Substitutions in a minibinder against L-rhamnose mutarotase

The target is L-rhamnose mutarotase from Cohnella.

Target sequence: MKRHAYRMSVKKGCEEIYIKHHEQVLPGLLQALKESGIRNYSIFMDGTDLFAYMECDDIDGAWAYVRSHPANEEWSILLTPIMALVDSKDVEPRMKPMKEVFRLDDE

Starting binder sequence: NKEELLKEFLEQIKRFIRLYFLAMMEIFEAHMKKDDDEDDEDEVEEMMKDMIEIFIKRFRKKLMEFLKKLNQ

Predicted structure:
Amino acid sequence: MKRHAYRMSVKKGCEEIYIKHHEQVLPGLLQALKESGIRNYSIFMDGTDLFAYMECDDIDGAWAYVRSHPANEEWSILLTPIMALVDSKDVEPRMKPMKEVFRLDDE
Amino acid sequence: NKEELLKEFLEQIKRFIRLYFLAMMEIFEAHMKKDDDEDDEDEVEEMMKDMIEIFIKRFRKKLMEFLKKLNQ
């Protein structure tokens, strides 16, 4: 299964809001993520910096499915206002792809 | 049926307004709990302005979708 990693950022002062929402993710969104084919999805946080890891063979199709799902609309109302630019040249917050530079294959 | 479409639209708007209000209050409460001695008031005001803009854009989108359904 293909691996994907992304950088994201939250606005200063909104770190605890971000954490709180991820303790009780909307059940409809959880189901949509599972149906999209995304697996092993983790988000790590250091201050306002976020790093997401997930596995999916068709990541573009998966994100299109999730973004079109009604549960994502409700989720985005809660999350979009607290997200910050990742790159100063961006016009809106985004998930910025990261390059995989090493993997230890245990199997 | 136009009556059923209007009912569905009004329920969507009610949910949308409730979620928007909850999101605003969470941001407001988080900044009320932060340390004093910062310029947080300007940041909170700017964030609330951004949320109002997001609300208006999404409301327009919902209204335009509803109007399209009425014209079919």
């Amino acid at each position: 299964m293909k691996r994907h990693a992304y950088r994201m950022s939250v606005k200063k002062g909104c770190e605890e809001i971000y954490i709180k929402h991820h303790e009780q993710v909307l059940p409809g969104l959880l189901q949509a993520l599972k149906e999209s084919g995304i697996r092993n999805y983790s988000i790590f946080m250091d201050g306002t910096d976020l790093f997401a890891y997930m596995e999916c063979d068709d990541i573009d199709g998966a994100w299109a499915y999730v973004r079109s799902h009604p549960a994502n609309e409700e989720w985005s109302i809660l999350l979009t206002p607290i997200m910050a630019l990742v790159d100063s040249k961006d016009v809106e917050p985004r998930m910025k792809p990261m390059k995989e530079v090493f993997r230890l294959d245990d199997e | 049926n136009k009556e059923e479409l209007l009912k569905e639209f009004l329920e969507q708007i009610k949910r949308f307004i409730r979620l928007y209000f909850l999101a605003m209050m969470e941001i407001f409460e988080a900044h009320m709990k932060k340390d004093d001695d910062e310029d947080d008031e300007d940041e909170v005001e700017e964030m609330m302005k951004d949320m109002i803009e997001i609300f208006i854009k999404r409301f327009r989108k919902k209204l335009m979708e509803f109007l399209k359904k009425l014209n079919q």

All structures and binding effects described here come from computation, not from measurement.

Round 1. With the starting design as the baseline, what verdict would you give the binder substitutions F16K, L19I, A30G and E43L?

Result: Unfavourable; predicted binding goes down. In the baseline's first helix, F16 and L19 rest on target I77, L19 also on E74, and A30 on target I17, while second-helix E43 grazes target K12. The variant cannot be placed reliably, so its contacts are unknown. A charge beside I77 and a helix-loosening glycine are plausible costs.

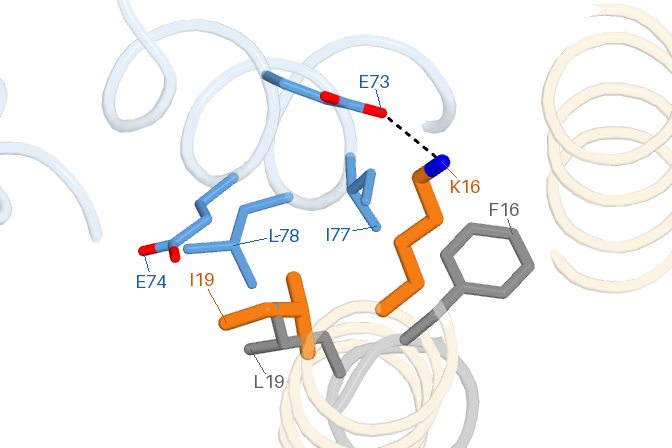
L19I and F16K near target E73, E74, I77 and L78, with old side chains gray, new ones orange and target residues blue. Dashes in these pictures mark polar contacts in a single prediction; the description keeps to bonds found in a majority of the models.

Round 2. Is the L19I, E26K, K62A variant a gain, a loss or neutral for binding?

Result: A predicted loss. Baseline E26 forms a salt bridge with target K20 and a hydrogen bond with H21, and second-helix K62 pairs with target E73. No dependable complex emerges, but reversing one charge and deleting the other would probably break both bridges.

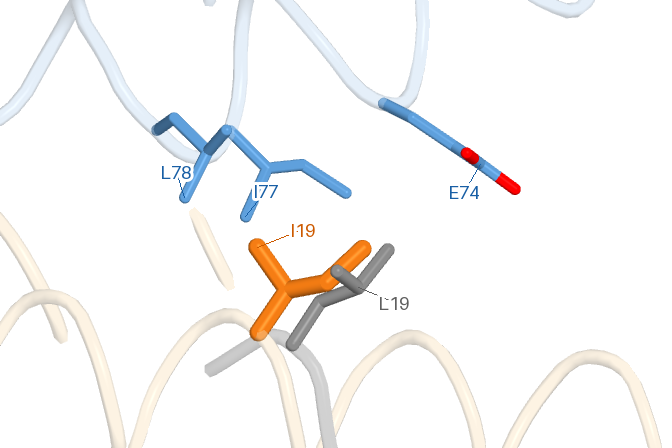
L19I beside target E74, I77 and L78.

Round 3. Would the E26S, D37G, E43D variant be preferred over the baseline?

Result: No, the baseline is predicted to bind better. Binder D37 lies in a loop without a lasting partner, and E43 hardly reaches the target. Suspicion therefore falls on serine 26, which cannot form a salt bridge with target K20, although the variant's placement is uncertain.

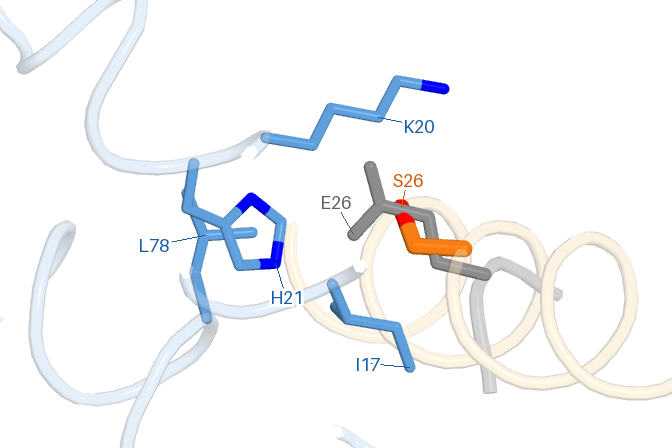
E26S beside target I17, K20, H21 and L78.

Round 4. What is the binding outcome of K34E, R58K and K62E?

Result: A predicted reduction. In the baseline, loop residue K34 lies against target G13, and second-helix R58 hydrogen-bonds to target S76. The variant has no trustworthy fit, but E62 might repel target E73 where lysine attracts it.

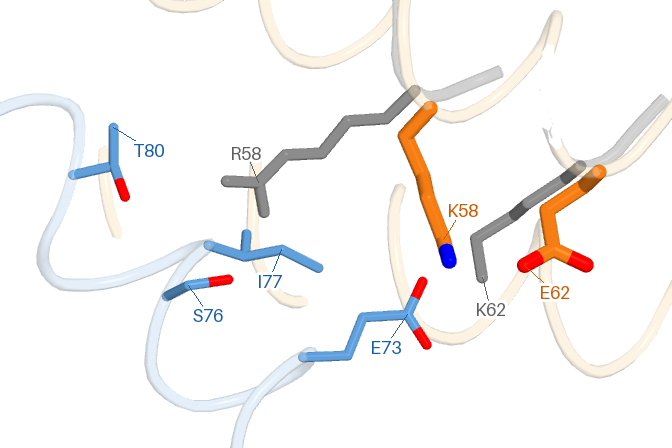
R58K and K62E near target E73, S76, I77 and T80, with the variant laid onto the earlier design's pose.

Round 5. What verdict would you give F16L, A30I, K34H and E43D?

Result: Unfavourable; computed binding goes down. Baseline A30 and K34 meet target I17 and G13, where a branched isoleucine and a histidine ring may fit poorly. Without a reliable structure for the variant, no single substitution can be blamed.

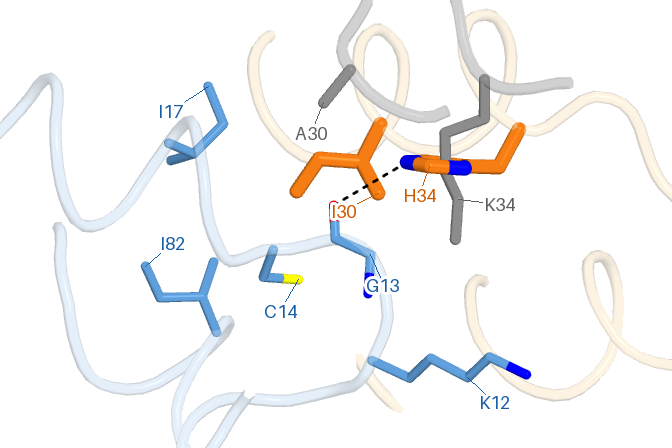
A30I and K34H near target K12, G13, C14, I17 and I82.

Round 6. Would you label A23F, D50A and I54L a gain, a loss or neutral?

Result: A modelled loss. Baseline A23, in the first helix, sits against target L78. In the second, D50 pairs with target K11 and I54 skims target T80 and P81. The new contacts are unresolved, though phenylalanine may be too large for alanine's space.

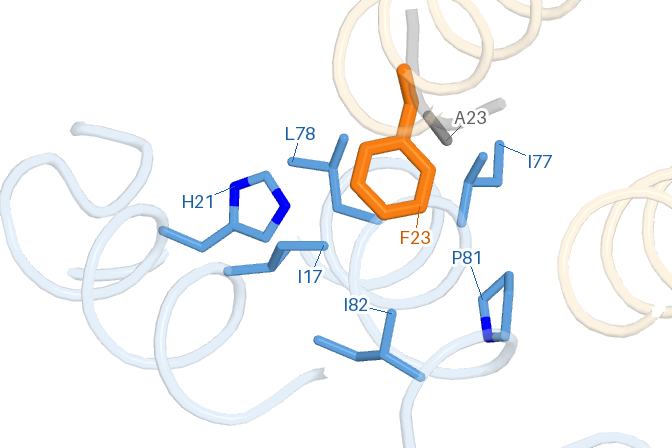
A23F among target I17, H21, I77, L78, P81 and I82.

Round 7. Would the I27Q, K34E, M51Y variant engage the target better than the baseline?

Result: No, the prediction favours the baseline. There, binder I27 and M51 make nonpolar contacts with target I82 and P81, respectively. Polar glutamine and bulky tyrosine may suit that patch less well, but there is no convincing bound arrangement to confirm it.

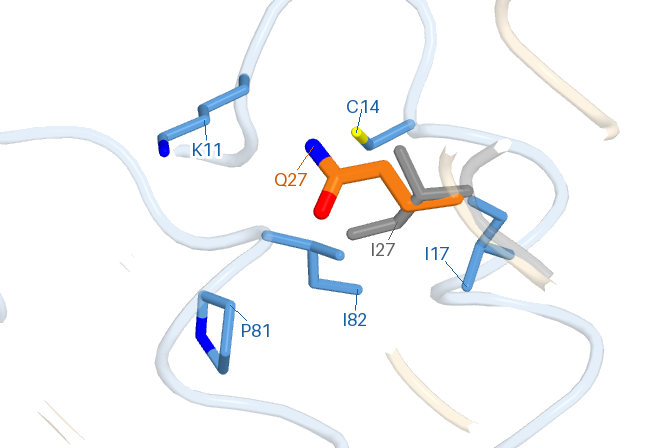
I27Q near target K11, C14, I17, P81 and I82.

Round 8. What happens to binding with A23Y, M47E and D50Q?

Result: A computed reduction. Baseline M47, in the second helix, lies on target K11 and C14. The variant puts a charge there, removes the one at binder 50 that pairs with K11, and enlarges the residue facing target L78. Crowding is again plausible, but how this variant sits is unclear.

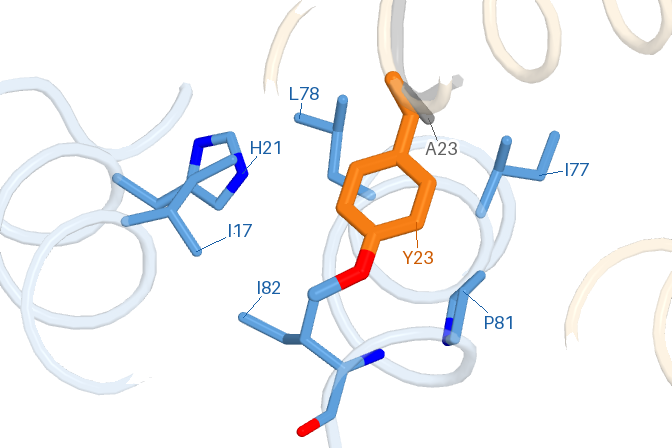
A23Y among target I17, H21, I77, L78, P81 and I82.

Round 9. What verdict would you give F16L, Y20L, I54L and R58Y?

Result: Favourable; predicted binding goes up, and all four enter the baseline. Binder Y58 keeps arginine's hydrogen bond to target S76 and also lies across E73, S76 and I77. Binder L54 settles onto target I77, T80 and P81, where isoleucine made only glancing contact, while L16 and L20 merely brush I77. Binder M47 also gains target P81 and I82. Closer packing along the second helix probably outweighs the lost phenylalanine contact, though no substitution is tested alone.

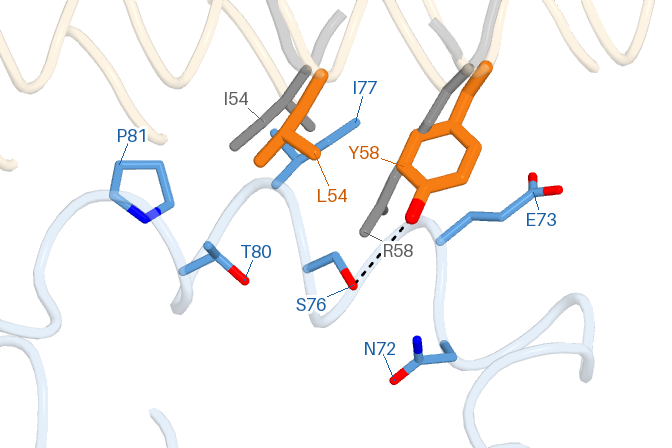
R58Y and I54L near target N72, E73, S76, I77, T80 and P81, with the old binder laid onto the new pose.

Round 10. Is the L5I, L19A, E26D variant a gain, a loss or neutral?

Result: A large predicted gain, and all three are carried forward. Binder D26 keeps the links to target K20 and H21 on a shorter side chain. Binder A19 meets target E74 and I77 where leucine met E74 and L78, and position 5 stays off the interface. Binder A23 gains target I77, and binder E29 and K33 form salt bridges with target K20 and E16, although I27 leaves target I82. Together, the shorter side chains may let the first helix seat better.

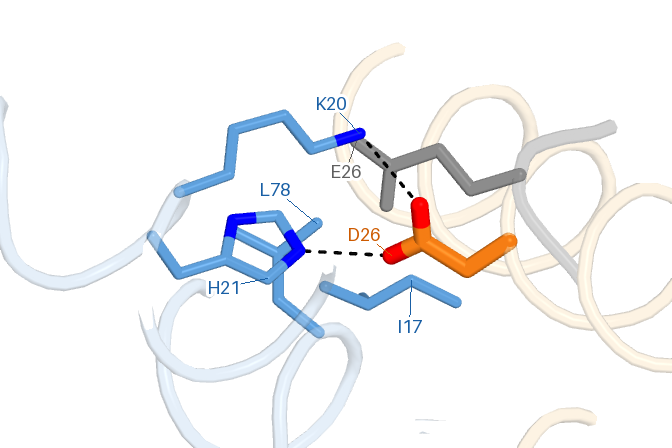
E26D beside target I17, K20, H21 and L78.

Round 11. Would the L16W, D26Y, K62V variant be preferred over the baseline?

Result: No, the baseline is expected to bind far better. Binder W16 spreads over target E73, E74 and I77, and Y26 covers target I17, K20 and H21. However, the salt bridges to K20 and E73 disappear, as does the hydrogen bond to H21. Added bulk apparently cannot replace these polar links.

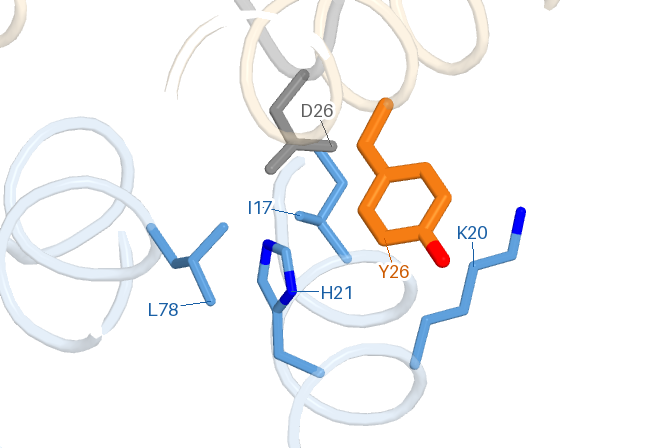
D26Y beside target I17, K20, H21 and L78.

Round 12. What is the binding outcome of R15F, E43Q, E46Q and K57Q?

Result: A large predicted reduction. First-helix F15 rests on target E74 as arginine does, and Q43 stays on target K11 while adding a hydrogen bond to the K12 backbone. Binder positions 46 and 57 make little or no contact either way. These contacts do not explain the drop, though lost charge attraction near E74 and K11 may contribute.

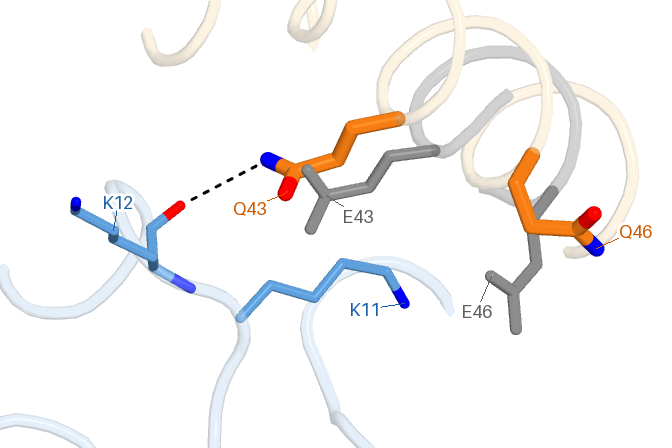
E43Q and E46Q near target K11 and K12.

Round 13. What verdict would you give D50E, M51A and K68E?

Result: Favourable; modelled binding goes up, and these second-helix substitutions join the baseline. The longer E50 reaches target T80, which aspartate only grazes. Binder position 51 remains in faint contact with target I77 and P81, position 68 has no steady partner, and binder F55 loses I77. The added reach may help, but the contacts give only a partial explanation.

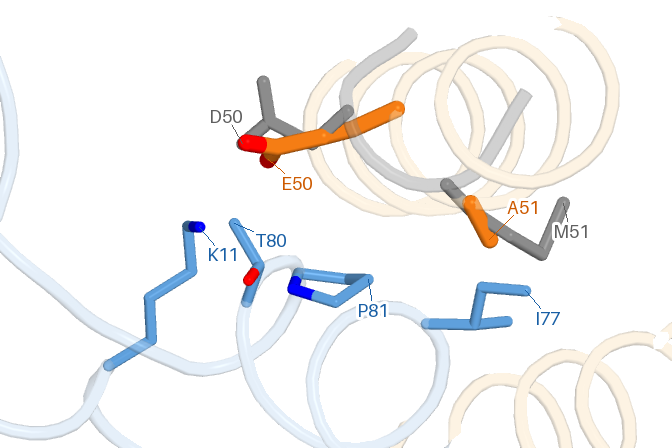
D50E and M51A near target K11, I77, T80 and P81.

Round 14. Would you label A23N, Y58H and K61E a gain, a loss or neutral?

Result: A large computed loss. Second-helix K61 forms a salt bridge with target E73, whereas E61 sets a like charge beside it. Binder N23 exchanges alanine's packing on target I77 and L78 for hydrogen bonds to their backbone, and H58 keeps tyrosine's partners while bonding to target S76. Repulsion and the cost of burying polar groups probably exceed what the new bonds provide.

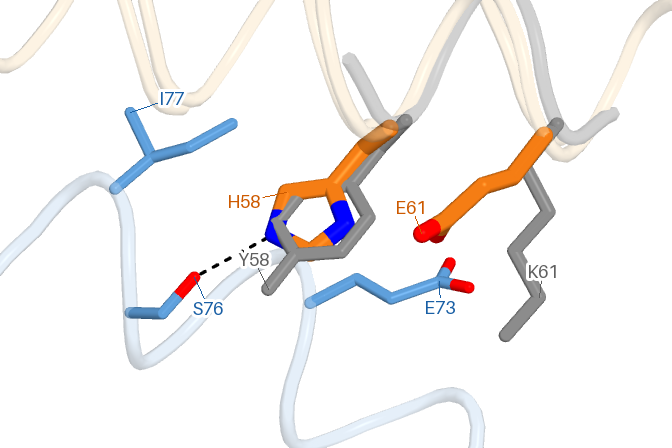
Y58H and K61E near target E73, S76 and I77.

Round 15. Would the D26S, E43D, Y58H variant engage the target better than the baseline?

Result: No, the baseline has better predicted binding. Binder S26 gives up the salt bridge to target K20 and the hydrogen bond to H21, and the shorter D43 falls away from target K11. Binder H58 again bonds to target S76, which seems insufficient to offset losing both lysines.

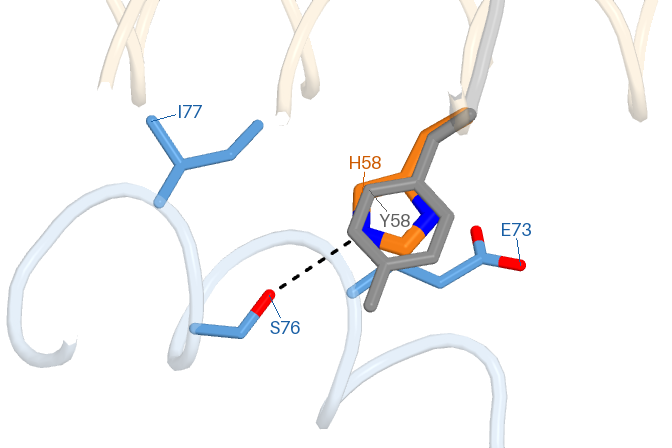
Y58H beside target E73, S76 and I77.

Round 16. What happens to binding with D26N, K34E, E43T and Y58L?

Result: A large modelled reduction. Binder N26 retains only a hydrogen bond to target K20, E34 loses lysine's bond to the target K12 backbone, and T43 no longer reaches target K11. Binder L58 still covers target E73 and I77. Since asparagine is close to aspartate in shape, the missing charge is a likely contributor, alongside the looser hold on the target loop.

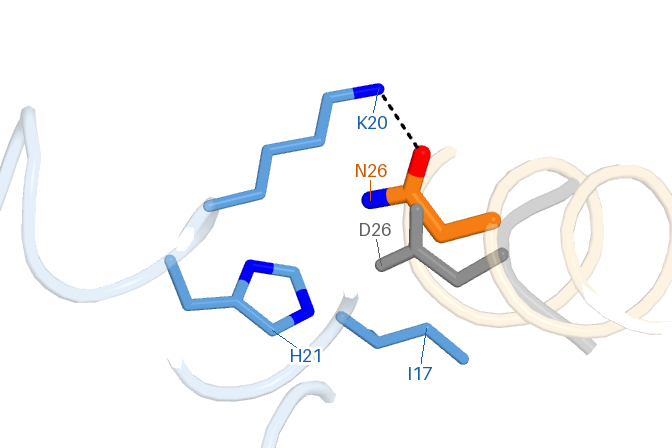
D26N beside target I17, K20 and H21.

Round 17. What verdict would you give L22K, M47H and A51V?

Result: Unfavourable; predicted binding falls sharply. Baseline M47 spans target K11, P81 and I82, but histidine keeps only K11, adding a hydrogen bond. First-helix K22 now leans on target H21 and L78, and V51 on target P81, yet binder D26 loses its salt bridge to target K20. That break and the lost methionine packing may account for the fall.

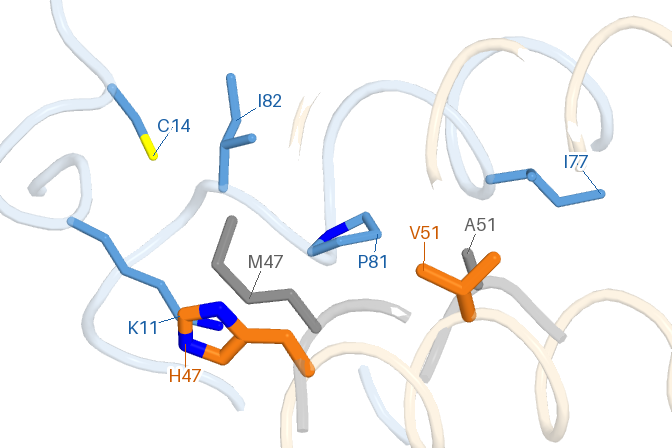
M47H and A51V near target K11, C14, I77, P81 and I82.

Round 18. Is the I27T, M47L, E50Q, K62E variant a gain, a loss or neutral?

Result: A large predicted loss. Binder L47 keeps target P81 and I82 but releases K11, Q50 shifts from target T80 to K11 and P81, and T27 loses a faint contact with P81. Binder E62 replaces a salt bridge to target E73 with like charges at close range. This repulsion is a likely cost, echoing round 14, though it is not isolated.

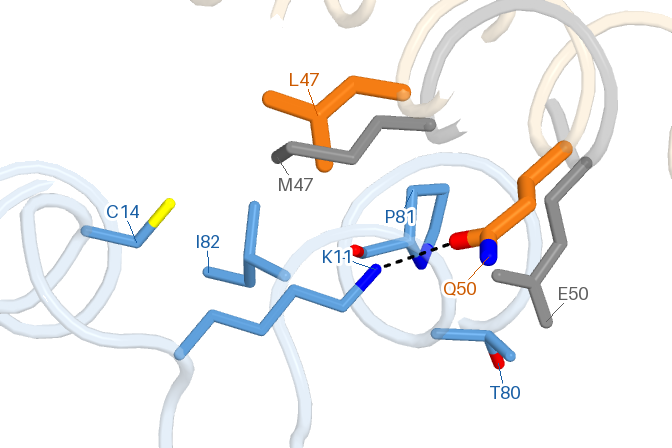
M47L and E50Q near target K11, C14, T80, P81 and I82.

Round 19. Would the L22Y, I27D, A51K variant be preferred over the baseline?

Result: No, the baseline is predicted to bind far better. Binder Y22 only skims target L78, as leucine does, and D27 finds no steady partner. Binder K51 moves onto target P81, while M47 loses P81 and I82 and K34 loses the target K12 backbone. New charges beside this nonpolar patch may unsettle the methionine.

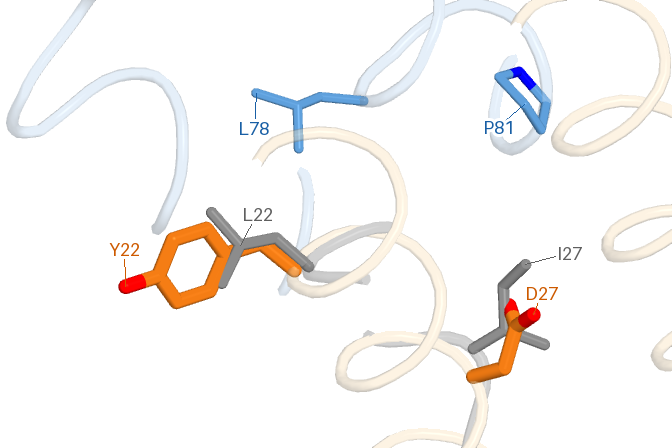
L22Y and I27D near target L78 and P81.

The best design overall comes from round 13 and is predicted to bind far better than the start, with a confidently modelled interface. It carries L5I, F16L, L19A, Y20L, E26D, D50E, M51A, I54L, R58Y and K68E.

Final binder sequence: NKEEILKEFLEQIKRLIRALFLAMMDIFEAHMKKDDDEDDEDEVEEMMKEAIELFIKYFRKKLMEFLEKLNQ

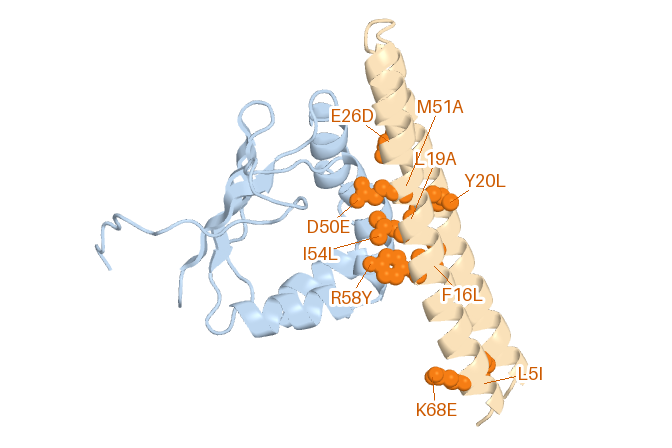
The whole final complex, with the target pale blue, the binder pale orange and side chains that differ from the start as orange spheres.

For this target, the predictions favour close nonpolar packing over its I77, L78, P81 and I82. The binder's first helix supplies small alanines at 19 and 23, and its second supplies a flexible methionine at 47, leucine at 54 and tyrosine at 58, with E50 reaching target T80. Complementary charges surround that core. Binder D26 engages target K20 and H21, R15 pairs with target E74, and K61 and K62 both pair with target E73. At the target loop, binder E43 lies against K11 and binder K34 bonds to the K12 backbone.

Because the substitutions come in groups, each preference is an inference. The predictions disfavour variants with large or polar residues at binder position 23, no negative charge at 26, acids at 61 or 62, or polar replacements at 27 and 47. They favour keeping the salt bridges and the snug core over trading either for a larger ring or an extra hydrogen bond.